Side-chain changes in a nanobody designed against a bacterial pyrophosphokinase

The site posed a problem of mixed chemistry: a binder had to cover exposed helical hydrophobes while accommodating the polar and charged groups around them. The target was bacterial 2-amino-4-hydroxy-6-hydroxymethyldihydropteridine pyrophosphokinase, an enzyme of folate synthesis, and the binder was a 119-residue nanobody. All structures and binding effects, however plausible, were computed rather than measured.

Target sequence: MSHTAFIGIGSNMGDAPGHCREAIDRMRRHPALNLHTTSSLYKTQPYGKTDQDWFINAVAQVLTNISPVDLLHVLLSIEKEMGRERRGKWGPRKIDLDLLLYNGDTVKEENLQVPHPGIAERRFVLEPLAEIAPDLVHPTIDKTIADLLREVRDPLQVTRLPAST

Starting nanobody: QVQLQESGGGLVQAGGSLRLSCAASGSTSGIIITGWYRQAPGKLRELVAAIYRPGITLYADSVKGRFTISRDNAKNTVYLQMNSLKAEDTAVYYCNAFALIRGETYDYWGQGTQVTVSS

A model of the two together, with the target as the first chain:
Amino acid sequence: MSHTAFIGIGSNMGDAPGHCREAIDRMRRHPALNLHTTSSLYKTQPYGKTDQDWFINAVAQVLTNISPVDLLHVLLSIEKEMGRERRGKWGPRKIDLDLLLYNGDTVKEENLQVPHPGIAERRFVLEPLAEIAPDLVHPTIDKTIADLLREVRDPLQVTRLPAST
Amino acid sequence: QVQLQESGGGLVQAGGSLRLSCAASGSTSGIIITGWYRQAPGKLRELVAAIYRPGITLYADSVKGRFTISRDNAKNTVYLQMNSLKAEDTAVYYCNAFALIRGETYDYWGQGTQVTVSS
Repeated sequence: MSHTAFIGIGSNMGDAPGHCREAIDRMRRHPALNLHTTSSLYKTQPYGKTDQDWFINAVAQVLTNISPVDLLHVLLSIEKEMGRERRGKWGPRKIDLDLLLYNGDTVKEENLQVPHPGIAERRFVLEPLAEIAPDLVHPTIDKTIADLLREVRDPLQVTRLPAST
Repeated sequence: QVQLQESGGGLVQAGGSLRLSCAASGSTSGIIITGWYRQAPGKLRELVAAIYRPGITLYADSVKGRFTISRDNAKNTVYLQMNSLKAEDTAVYYCNAFALIRGETYDYWGQGTQVTVSS
């Protein structure tokens, strides 16, 4: 497999750590993907309304031979199979899978933007991403993930959870 | 709008074969995945097989090696070849089309076709 991609993983519904682990397992078993590395799980403070459950977030590094658009379709399929309904912008979701980075590529399609626009501004992305790829260079900002994490102004709490089997 | 028409279900003896067809019509340009689900009485609907853009297929562990999903793009039709059928394959089989249109996802379902495997 010749391409490297980073996948953001998030859940704040029900057994959120379990949902994140299931999504990782589904990526591990998917014929188009080779799961290379996963971050720890992180407990993260939600934006906005304080009545939402906190999120569990992680990042996975996968190897693949499929295009960024086809990879988006695989991620959407995993979300669907895990019971994600089309919820729009309201309320908690069972699982979210986001394509963060795909090699050093820039992709601007109707349904896909790579690098993901939220990477540099969101601690819940940068903490797990820096755990597994601190020296990776963001292709359009031209800074390492470690530097982006050091510079991020996001005040929301992000706590690494201990390893679970 | 997408309409899905299943065909090819029926009664078959254990060890036999059936081929299901799912013909899609209407506004099909946004479909990114087509697949087959099944639901036995008293059970949850489960994924059987899915086909993504050309060359990518996914199967439930229970059907790997026995079932094959394929697609004829010219006919907007997806097939499920079911070989070495077992009693536990008895279920209503549903075609599903999963679409991505302007950033939103949609599910379209067929009416279902009964597959009954006798011992």

Numbering ran sequentially along each chain, without an antibody scheme. Each round altered the incumbent, the best design so far, and changes were discarded unless noted otherwise.

(1) D107M replaced the binder's CDR3 Asp107, which packed against target Lys80 and formed a salt bridge with it. The predicted consequence was much weaker binding. No reliable pose emerged, probably because neutral methionine could not pair with the lysine's charge.

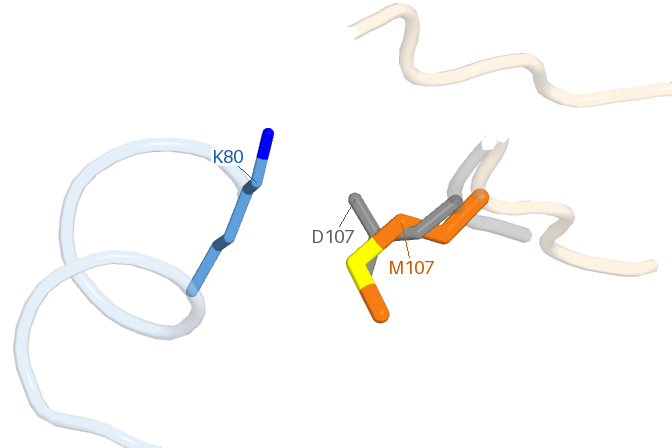
D107M overlaid on the earlier pose near target Lys80, with the old side chain gray, the new one orange and target residues blue. Dashes in these pictures mark polar contacts in a single prediction; the text counts only contacts that most of the models share.

(2) L58Y+I101R changed CDR2 Leu58, which rested on target Pro31, and CDR3 Ile101, which had no consistent contact. The variant's predicted grip loosened greatly. Its placement was uncertain, and the tyrosine's bulk could not be separated from the arginine's charge as a cause.

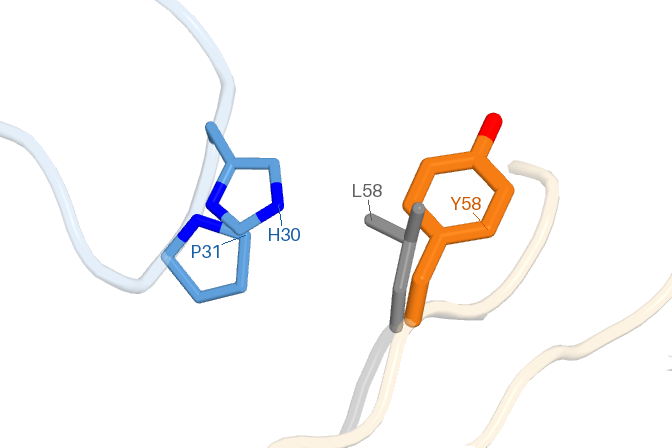
L58Y with target His30 and Pro31.

(3) Y52D+I56V altered two CDR2 residues. Tyr52 hydrogen-bonded to target His30 and Ser77 and packed against both, plus His73 and Val74; Ile56 grazed target Ile66. With these changes, the binder was predicted to grip far worse. No dependable pose remained. Losing the well-connected ring was the likelier cause, though it was not isolated.

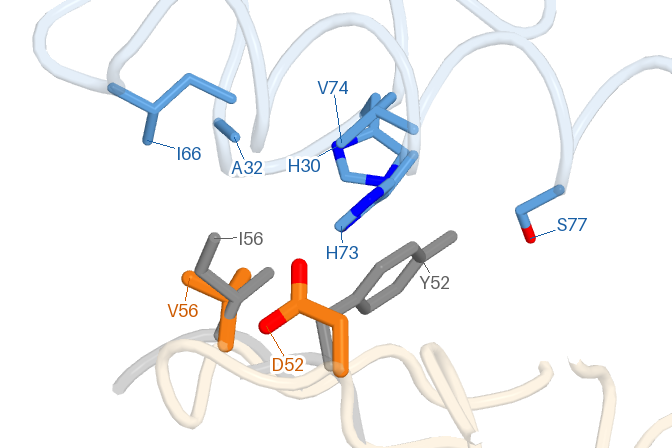
Y52D+I56V overlaid on the earlier pose, with target His30, Ala32, Ile66, His73, Val74 and Ser77.

(4) T105W replaced CDR3 Thr105, which lay against target Leu76. Computed binding worsened sharply. The variant could not be placed with confidence, suggesting too little room for an indole.

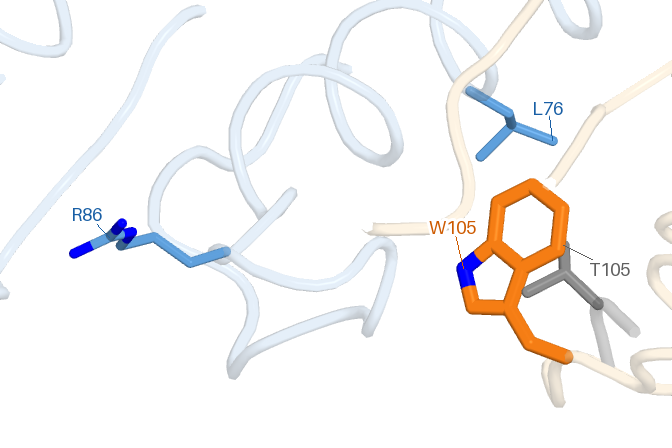
T105W with target Leu76 and Arg86.

(5) L58E put an acid in place of the CDR2 leucine on target Pro31. The modelled grip tightened, and the variant became the incumbent. Glu58 kept that packing, so the contacts did not explain the gain; a carboxylate may have suited the neighborhood of target His30.

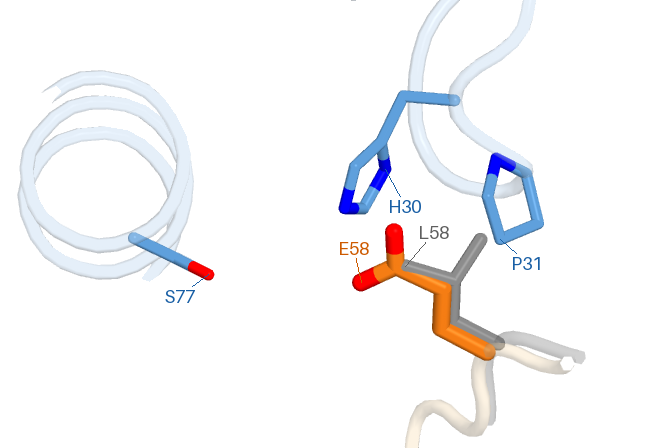
L58E with target His30, Pro31 and Ser77.

(6) I33L changed CDR1 Ile33, which packed against target Ser77. With it, the binder was predicted to grip better, and the change was kept. Leu33 only brushed the serine, so added contact was not the explanation. Moving the side-chain branch may have let neighboring residues settle.

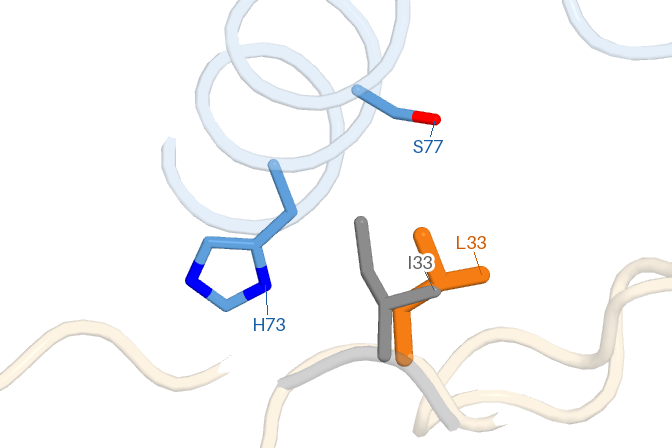
I33L with target His73 and Ser77.

(7) N96V+T105G replaced CDR3 Asn96, hydrogen-bonded to target Lys80, and Thr105, resting on target Leu76. The computed result was far poorer binding. No credible pose was found. Valine lacked the hydrogen-bonding amide and glycine the packing surface, and either loss could have been responsible.

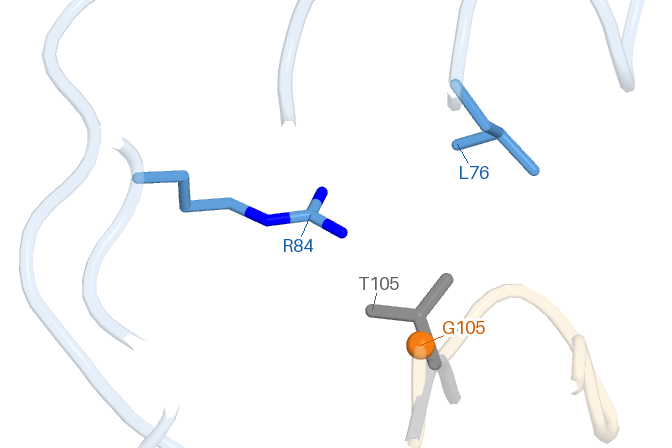
T105G overlaid on the earlier pose, with target Leu76 and Arg84.

(8) F98L altered CDR3 Phe98, which packed on target Leu76 and Lys80. The predicted grip slackened greatly. Leu98 retained both partners, and binder Ile32 also reached Leu76. The identity of the contacts thus explained little, but leucine may have covered them less fully than a flat ring.

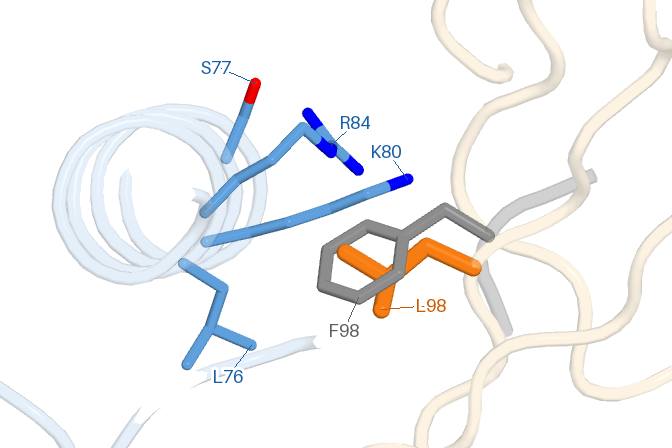
F98L with target Leu76, Ser77, Lys80 and Arg84.

(9) L100V+G103A changed CDR3 Leu100, packed on target Leu76 and Asn111, and Gly103, whose backbone hydrogen-bonded to Asn111. This binder was predicted to hold far less well. Ala103 kept the bond, but Val100 merely skimmed target His73, Leu76 and Asn111. Binder Ile56 gained target Pro31, while Glu58 lost both Pro31 and a hydrogen bond it had by then formed with target His30. Valine's shorter reach was a plausible but unisolated cause.

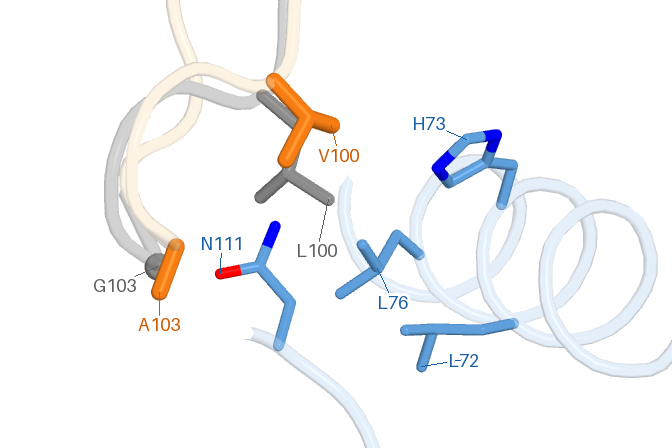
L100V+G103A with target Leu72, His73, Leu76 and Asn111.

(10) I56A shortened CDR2 Ile56, which in the incumbent packed against target Ala32 and Ile66. Predicted binding fell steeply. The pose became unreliable, presumably because a methyl group could not span this nonpolar patch.

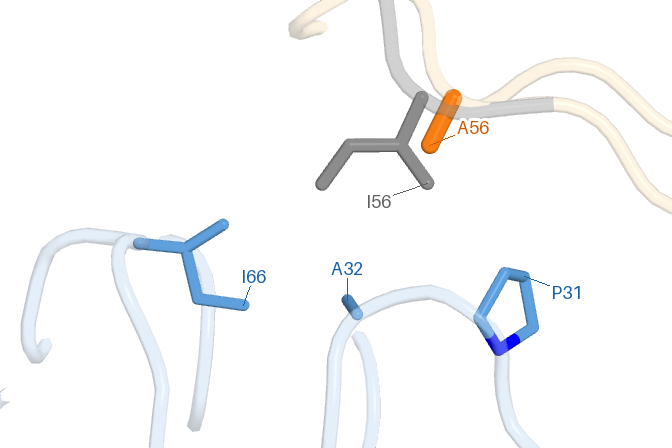
I56A with target Pro31, Ala32 and Ile66.

(11) L33T replaced the CDR1 leucine that lightly touched target Ser77. The computed grip loosened. Thr33 hydrogen-bonded to Ser77, but binder Tyr52 lost its own bond to that serine, and Glu58 its bond to target His30. The new hydroxyl apparently competed with an existing partner.

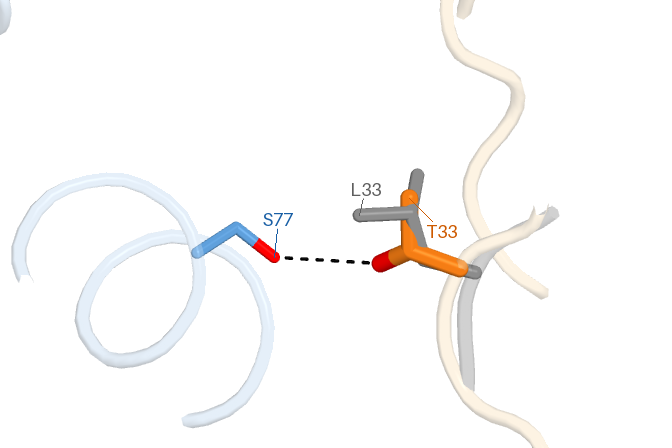
L33T with target Ser77.

(12) L100R placed a charge at CDR3 Leu100, which lay on target Leu76 and Asn111. With it, the binder was expected to grip much worse. No trustworthy pose resulted; a guanidinium was probably ill suited to this largely nonpolar spot.

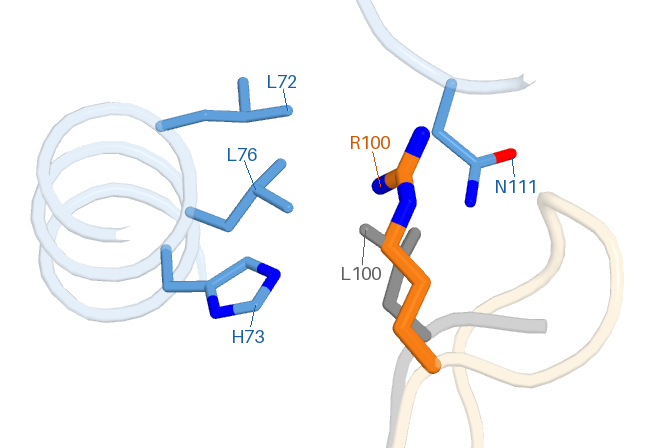
L100R with target Leu72, His73, Leu76 and Asn111.

(13) F98M replaced the CDR3 ring lying on target Leu76 and Lys80. The modelled effect was a large loss of binding. Met98 touched both residues, as leucine had, which suggested that aromatic shape mattered beyond hydrophobicity.

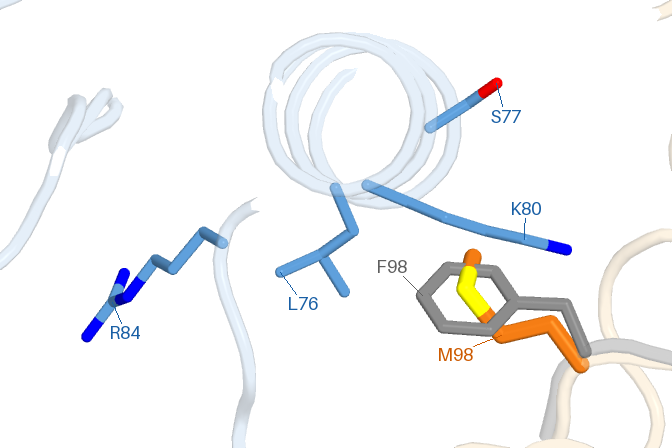
F98M with target Leu76, Ser77, Lys80 and Arg84.

(14) I32F+E58L changed CDR1 Ile32, packed on target His73, and Glu58, which bonded to target His30 and rested on Pro31. The predicted grip tightened, and both changes entered the incumbent. Phe32 spanned His73 and Leu76, Leu58 packed on His30 and Pro31, and binder Ile56 lost target Ile66. Since glutamate had outperformed leucine in round 5, the ring was the likelier source of the gain, though it was not tested alone.

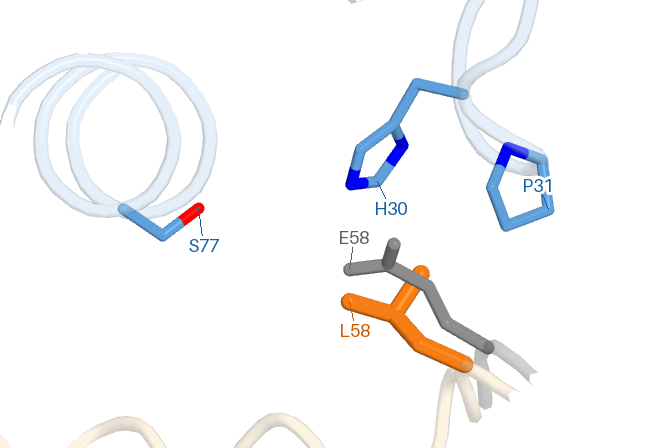
E58L with target His30, Pro31 and Ser77.

(15) F32Y+L100Y replaced Phe32, on target His73 and Leu76, and Leu100, on target Leu76 and Asn111. With both tyrosines, the binder was predicted to grip worse. They kept those contacts, and Tyr100 added target Leu72. However, binder Phe98 left Leu76 and gained target Trp90, while Asn96 lost its bond to target Lys80. Added bulk may have displaced CDR3, but neither change was isolated.

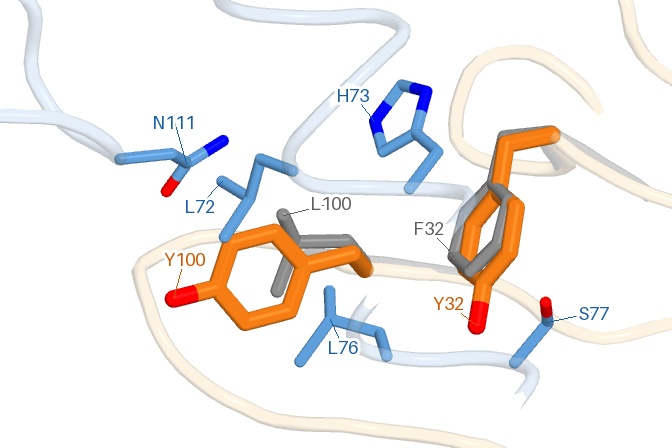
F32Y+L100Y with target Leu72, His73, Leu76, Ser77 and Asn111.

The best design overall came from round 14. With position 58 back at leucine, it differed from the start only by I32F+I33L, yet it had a confidently modelled interface and far better predicted binding.

Final nanobody: QVQLQESGGGLVQAGGSLRLSCAASGSTSGIFLTGWYRQAPGKLRELVAAIYRPGITLYADSVKGRFTISRDNAKNTVYLQMNSLKAEDTAVYYCNAFALIRGETYDYWGQGTQVTVSS

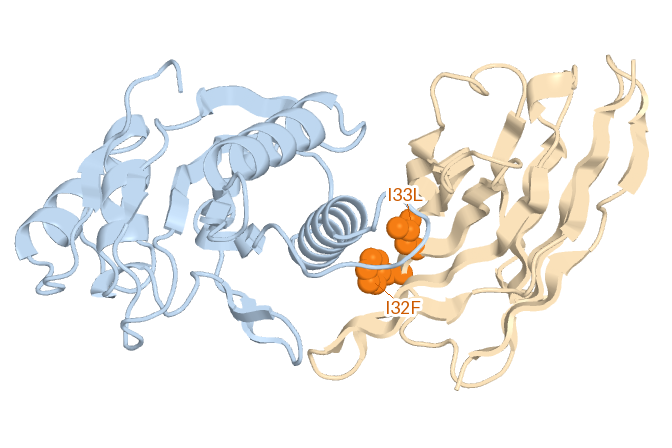
The final complex, with the target pale blue, the binder pale orange and side chains differing from the start as orange spheres.

The predictions favored surrounding target Leu76 with closely fitted binder side chains: phenylalanine at 98 and probably at 32, leucine at 100 and a compact threonine at 105. Target Lys80 was best served by Asp107, apparently aided by Asn96. Tyr52 linked target His30 and Ser77, with leucine preferred nearby at 33. Position 56 favored a sizeable hydrophobe, whereas 58 accepted leucine or glutamate. Binder Tyr37 also hydrogen-bonded to target Glu81, and binder Arg102 paired with target Glu110, although neither was varied.

The models argued against neutralizing Asp107, removing the ring at 98, truncating Ile56, or placing a bulky indole at 105, arginine at 100 or a competing hydroxyl at 33. A new contact tended to be a poor trade when it disturbed established ones.